The target is a protein from Thermoleophilia annotated as an antibiotic biosynthesis monooxygenase. The site of interest spans a helical stretch, the loop that follows it and a neighbouring strand, and it mixes nonpolar and charged side chains.

Target sequence: MAETVVVAVFNTKEGKEEALAEGLRNATEQTHKEEGCLLYALHRDVQEPTRFALIERWRSREDLDAHLQQPYITALGEIAGEILADPPQVHIMEPAPAGDAAKGALSGS

The binder is a nanobody of 123 residues, with binding loops CDR1, CDR2 and CDR3.

Starting sequence: QVQLVESGGGLVQAGGSLRLSCAASGSIPIPMSPGWYRQAPGKERELVAAIYILHYIEYADSVKGRFTISRDNAKNTVYLQMNSLKPEDTAVYYCNFDVVVEVDGRDRQRDYWGKGTPVTVSS

The predicted pose of the binder on its target:
Amino acid sequence: MAETVVVAVFNTKEGKEEALAEGLRNATEQTHKEEGCLLYALHRDVQEPTRFALIERWRSREDLDAHLQQPYITALGEIAGEILADPPQVHIMEPAPAGDAAKGALSGS
Amino acid sequence: QVQLVESGGGLVQAGGSLRLSCAASGSIPIPMSPGWYRQAPGKERELVAAIYILHYIEYADSVKGRFTISRDNAKNTVYLQMNSLKPEDTAVYYCNFDVVVEVDGRDRQRDYWGKGTPVTVSS
């Protein structure tokens, strides 16, 4: 089965940046324990401190679906309404290879 | 054979409560952003409530504090608890599963909609 790629973007309310950072750090640590997680990489925007992104690779879509049901993901969701300015922008993607194969692939392969 | 089956609608007096259910049958995956929408006669369909990734829940302003969306992933079912109903809540309520399915070896986004369940709130 083809790997599933996710790009997720989060925008916090002003002043809630460190609260989201802590929540996403915890979620990242737990997610890295999942067998189906191939990459789960947290990023902060260098110019917009309220913006965060996750770049993810999952072994299968089924593994992504299982991840979304985990208690630590649901727990993060319970506080997200107080922290986020808008809903997370989540994009489920497939690779669209172009150019040099090594440079066109996500790290960790 | 992929179906969304809605239930729980009907006629209720203002101030009353209803609980809507939307269950997926067949091989529909767990949705990313399940939601409830409604359409009153002569109006456009509008969002009522949706559950996003990370359990971020969005409600229409007109229903905040009165309606609660929830899900049971084991049953692949989504619920809408509607309390303190008002005549302006009268509409056909639709559930939506926005899922990603594999087609020809590729993941594709697909929207599944229920047929709708009528809710009438009398004054």

Residues are numbered sequentially along each chain, not by an antibody scheme, and every swap is in the binder. All structures and binding outcomes here are computed predictions, not laboratory measurements. Each candidate is made from the baseline, the best design so far, and compared with it.

What does E58→K do in CDR2? The starting design has no reliable placement on the target, so E58 has no known partner. Computed binding stays about level. The placement remains uncertain, and reversing this charge shows no benefit.

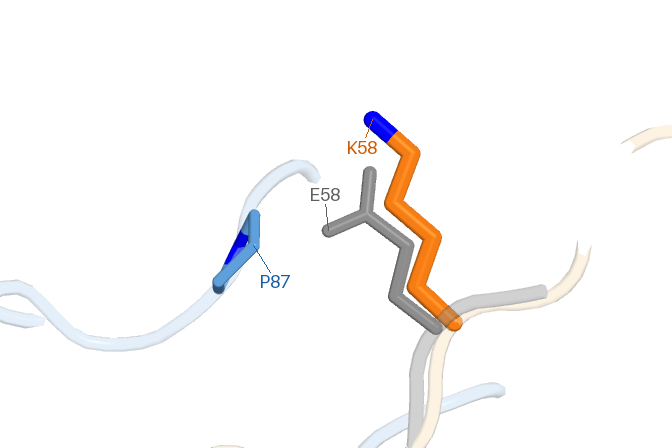
E58→K near target P87, with the old side chain in gray, the new one in orange and the target in blue. Each close-up shows one of several predicted models, with close polar atoms joined by dashes; the discussion ignores those that don't recur across predictions.

How does Y56→E/E58→N fare? Neither CDR2 residue has contacts that can be trusted. Computed binding goes down. This candidate trades an aromatic ring for an acid and neutralizes position 58, but it has no settled pose to show which swap matters.

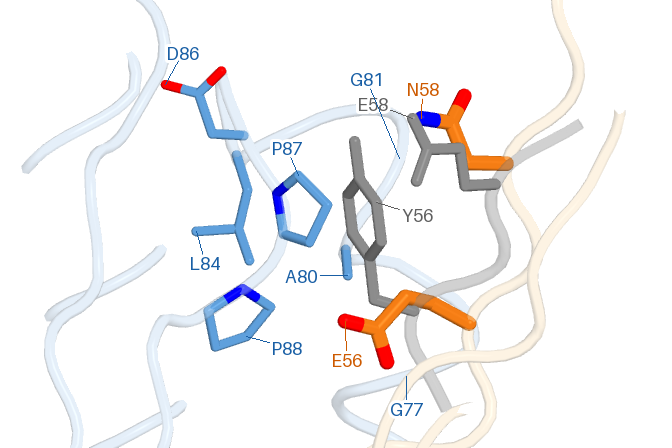
Y56→E/E58→N beside target A80, L84, D86, P87 and P88.

What about Y52→N/L54→I, also in CDR2? The partners of both old residues are uncertain. There is little change in computed binding. A smaller polar residue at 52 and a differently branched one at 54 leave the docking unresolved.

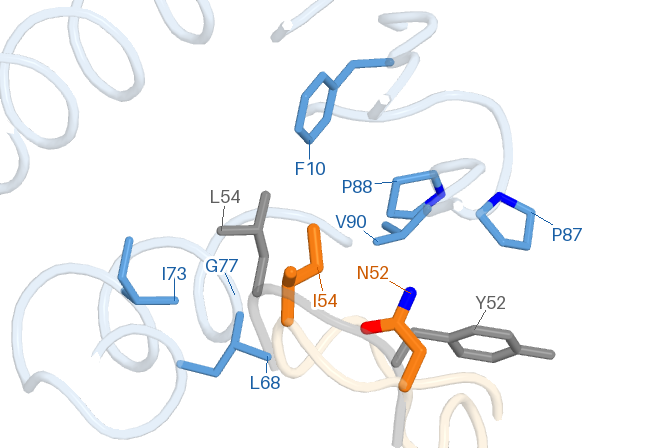
Y52→N/L54→I with target F10, L68, P87, P88 and V90.

What happens with Y56→R alone? The tyrosine has no dependable contacts in the baseline. Computed binding falls. The model cannot place this candidate reliably either, but two losses with opposite charges at 56 suggest that the position prefers an uncharged side chain.

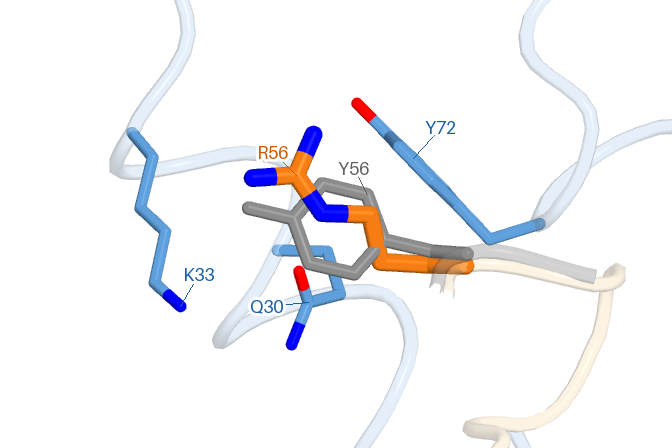
Y56→R with the old binder laid onto the new pose, near target Q30, K33 and Y72.

Does P29→E/E102→D make a difference? These residues lie in CDR1 and CDR3, with no established partners. Computed binding holds steady, and the starting design remains the baseline. Binder E29 sits near target D65, where like charges may repel, while binder D102 only grazes target M1.

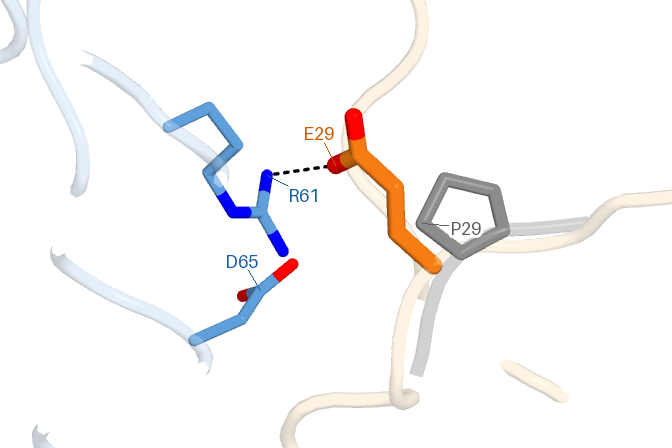
P29→E beside target R61 and D65.

What comes of P29→A/R110→Y? Neither the CDR1 proline nor the CDR3 arginine has a known contact. Computed binding goes up, and this candidate becomes the baseline. The binder now has a defined pose, yet neither new residue touches the target consistently. The contacts do not explain the gain, which may come from altered loop shape at either position.

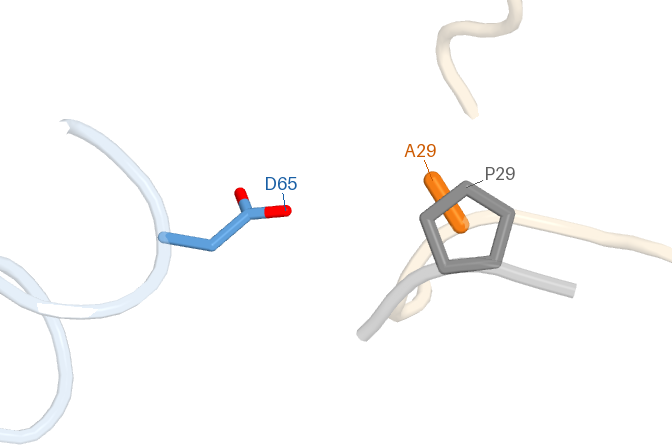
P29→A near target D65.

How does CDR2 respond to H55→Q/Y56→M? In the baseline, H55 rests on target T74 and G77, and Y56 lies against target L84, D86, P87 and P88. Computed binding is essentially unchanged, so the swaps are not kept. Q55 finds no lasting partner, while M56 covers target A80, L84, D86 and P87. Binder L54 also shifts from target F10 to P88. Methionine, being large and nonpolar, probably supplies much of the packing that tyrosine offers.

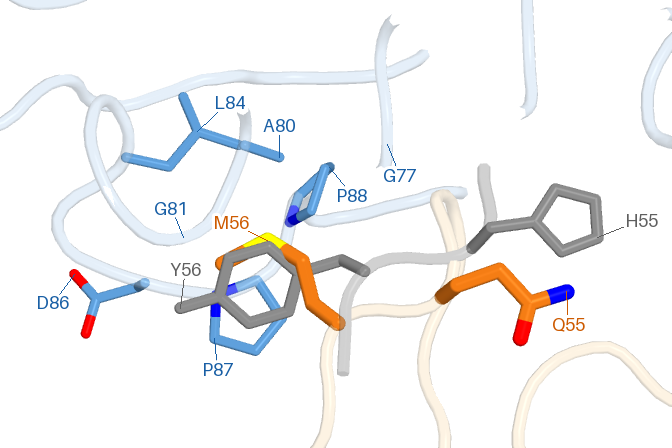
H55→Q/Y56→M with target G77, A80, L84, D86, P87 and P88.

What is the effect of I30→L/D107→N? I30 in CDR1 brushes target R61 and Q69, and D107 in CDR3 just reaches target T4 and E94. Computed binding hardly moves, and the baseline stands. L30 packs against target D65 and L68, with a backbone hydrogen bond to D65, and N107 makes a backbone hydrogen bond to target E94. Binder L54 also gains target P88. Extra contacts in a model need not bring stronger predicted binding.

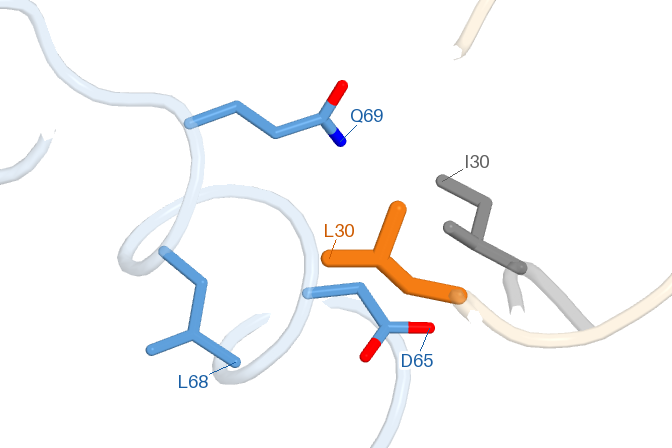
I30→L beside target D65, L68 and Q69.

Where does H55→G/V103→I lead? H55 leans on target T74 and G77, whereas V103 in CDR3 has no regular contact. The candidate roughly ties the baseline in computed binding and is set aside. G55 only skims target G77, I103 stays unengaged, and binder R108 gains a salt bridge to target E94. Either the histidine contributes little in this baseline or other changes offset its loss.

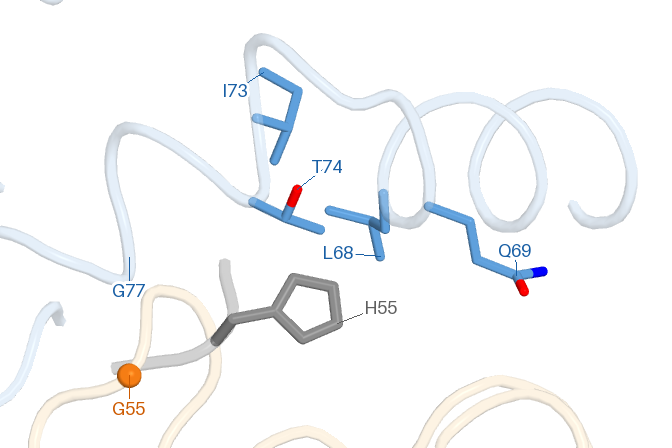
H55→G with target L68, Q69, I73, T74 and G77.

What if two CDR2 tyrosines change, as in Y52→N/Y56→H? Both touch target P87, and Y56 also meets target L84, D86 and P88. Computed binding drops sharply, and the binder loses its defined placement. Aromatic rings stack well on proline, so smaller, more polar residues plausibly fail to cover this loop, though the two swaps cannot be judged separately.

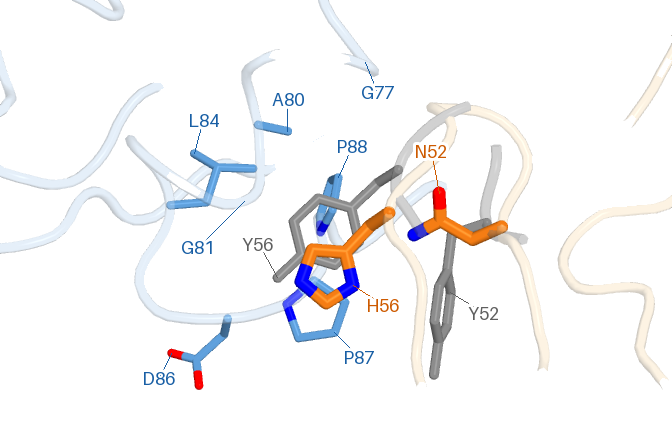
Y52→N/Y56→H beside target L84, D86, P87 and P88.

How does V100→I/R106→K play out in CDR3? V100 sits against target R61 and I92, and R106 forms a salt bridge with target E94. Computed binding goes down, with no trustworthy pose left. Although both swaps are conservative, isoleucine may crowd its neighbours, or lysine may pair with the acid less well than arginine does.

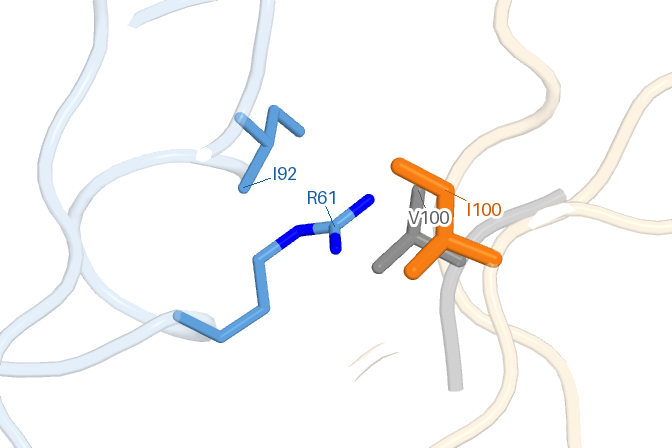
V100→I near target R61 and I92.

What does P34→V/L54→S bring? P34 in CDR1 has no consistent contact, and L54 in CDR2 touches target F10. Computed binding rises by a large margin, and both swaps enter the baseline. V34 stays off the target, S54 settles against target P88, and binder H55 now reaches target I73. In this pose H55 also hydrogen-bonds to the backbone of target L68. The smaller serine may let CDR2 sit closer, and replacing proline may relax the binder's backbone, but the credit cannot be divided.

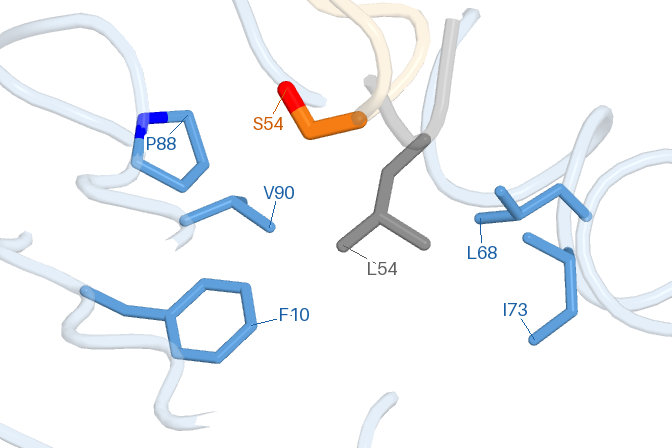
L54→S with target F10, L68, I73, P88 and V90.

What follows from A29→G/H55→N? A29 lightly touches target R61 and D65, while H55 bonds to the target's L68 backbone and packs against its I73, T74 and G77. The result is a steep fall in computed binding. G29 loses touch, and N55 keeps the hydrogen bond but packs only against T74. Binder I30 trades its backbone bond to target R61 and its contacts with D65 and Q69 for packing on R61 and I92, while binder V100 gains a backbone bond to R61. Lost ring packing, a floppier CDR1 or both could be responsible.

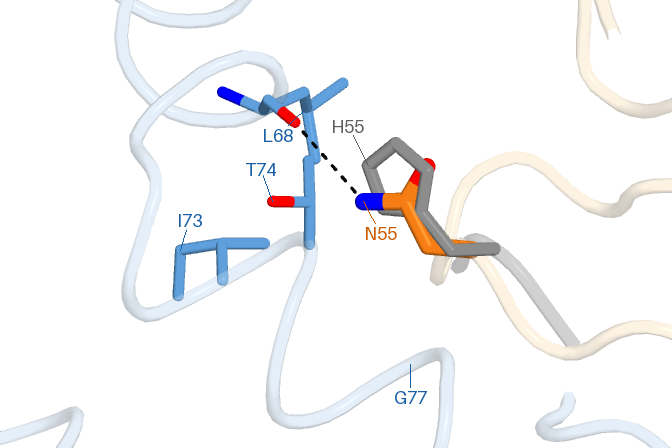
H55→N beside target L68, I73, T74 and G77.

How does Y52→D/S54→L compare? Y52 lies on target P87, and S54 on target P88. Computed binding declines. D52 scarcely reaches those prolines, although L54 contacts target F10, P88 and V90, and binder A29 gains packing on target R61. Losing the aromatic ring is a plausible cost, and the returning leucine may be another despite its wider contacts.

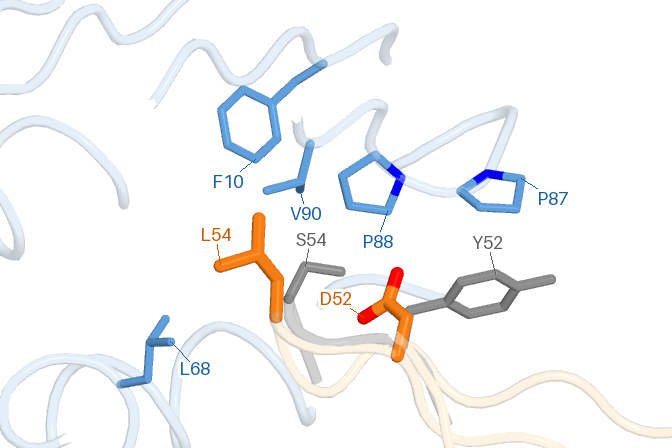
Y52→D/S54→L with target F10, L68, P87, P88 and V90.

What does Y56→R/V100→I do to this baseline? Y56 fits against target A80, L84, D86, P87 and P88, while V100 only grazes target R61. Computed binding goes far down, and the pose becomes unreliable. Each swap has appeared in an earlier loss. Arginine's charge probably suits this largely nonpolar patch poorly, even with target D86 nearby, though the isoleucine may contribute.

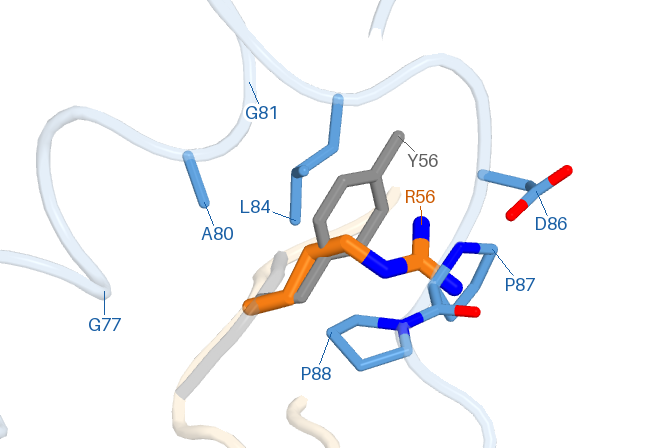
Y56→R with the candidate laid onto the earlier design's pose, near target A80, L84, D86, P87 and P88.

What results from S54→E/H55→N? S54 touches target P88, and H55 holds the target's L68 backbone while lying along its I73, T74 and G77. Computed binding goes down. E54 meets target P88 and V90 but comes close to target E56, another acid. N55 keeps only target G77, and binder A29 picks up target R61. Charge repulsion and a looser grip on the helix are both likely costs.

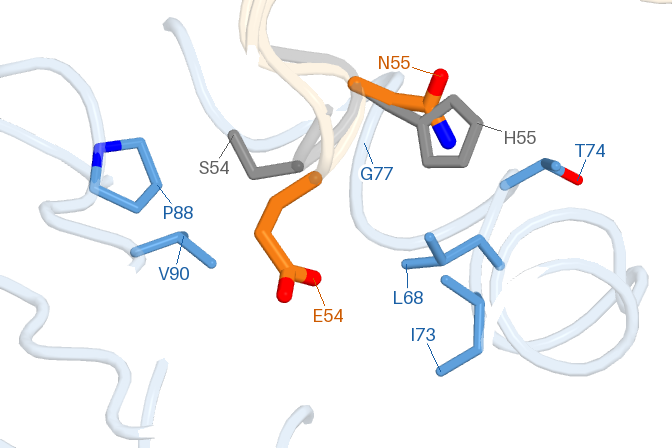
S54→E/H55→N with target L68, I73, T74, G77, P88 and V90.

And Y56→N on its own? The tyrosine covers target A80, L84 and D86 through P88. Computed binding plunges, and the model can no longer place the binder with confidence. This swap isolates position 56. Since asparagine is neutral, avoiding charge is not enough, and the patch seems to need a large nonpolar surface, which tyrosine and methionine both provide.

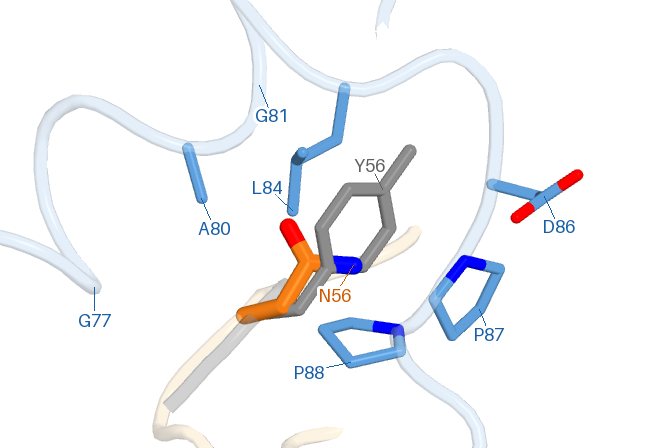
Y56→N with the candidate laid onto the earlier design's pose, near target A80, L84, D86, P87 and P88.

What does P31→I do in CDR1? This proline has no regular partner on the target. Computed binding goes up, and the swap joins the baseline. I31 makes no lasting contact either, but binder A29 and I30 now pack against target R61, and binder E102 forms a salt bridge with it. I30 gives up its backbone bond to R61 and its packing on target D65 and Q69. The benefit appears indirect, perhaps because removing proline lets the loop settle differently around R61.

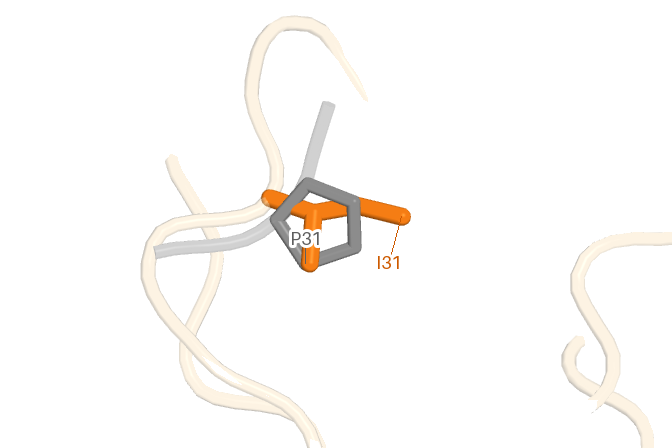
P31→I, with no target residue close enough to be drawn.

How does V34→P/H55→N turn out? V34 does not engage the target, while H55 still bonds to the target's L68 backbone and rests on its I73, T74 and G77. Computed binding drops a long way. P34 is likewise unengaged, N55 touches only target G77, and binder I30 gains target L64. Asparagine at 55 again accompanies a loss, probably through reduced helix contact, though the restored proline may also distort the binder.

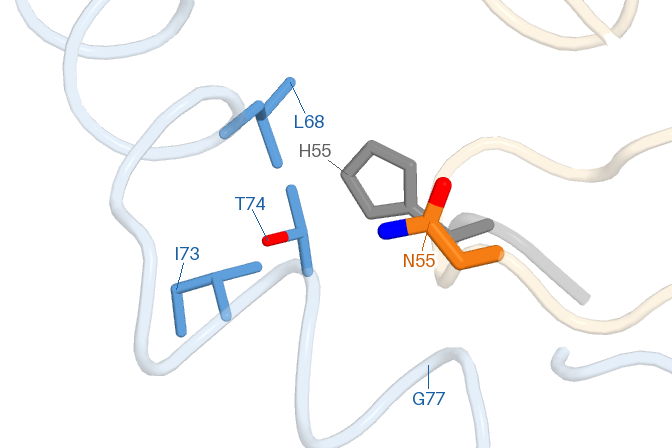
H55→N near target L68, I73, T74 and G77.

The best design overall carries P29→A/P31→I/P34→V/L54→S/R110→Y. Its computed binding is far above that of the start, and its interface is predicted with moderate confidence.

Final sequence: QVQLVESGGGLVQAGGSLRLSCAASGSIAIIMSVGWYRQAPGKERELVAAIYISHYIEYADSVKGRFTISRDNAKNTVYLQMNSLKPEDTAVYYCNFDVVVEVDGRDRQYDYWGKGTPVTVSS

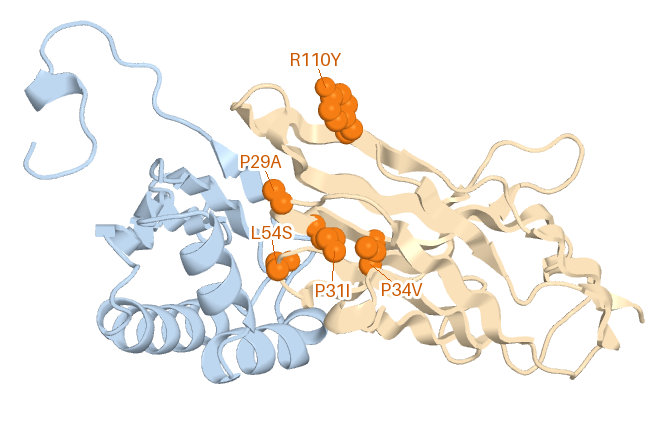
The whole final complex, with the target in pale blue, the binder in pale orange and the side chains that differ from the start as orange spheres.

The predictions favor a binder anchored by CDR2. Position 56 wants a large, mostly nonpolar side chain such as tyrosine to cover target A80, L84 and D86 through P88, beside binder Y52 on target P87. Histidine suits 55, where it packs along the target helix and bonds to the backbone of target L68. A small serine fits at 54, and binder I53, I30 and M32 supply nonpolar packing across target L68, V90 and I92. CDR3 adds complementary charges, with binder E102 and D107 facing target R61 and binder R106 facing target E94.

The predictions also favor replacing the CDR1 prolines at 29, 31 and 34, although only the swap at 31 is tested alone. The clearest thing to avoid is a charged or small polar residue at 56. Acids at 52 or 54, asparagine at 55 and isoleucine at 100 also look unfavorable, with less certainty because each appears only alongside another swap.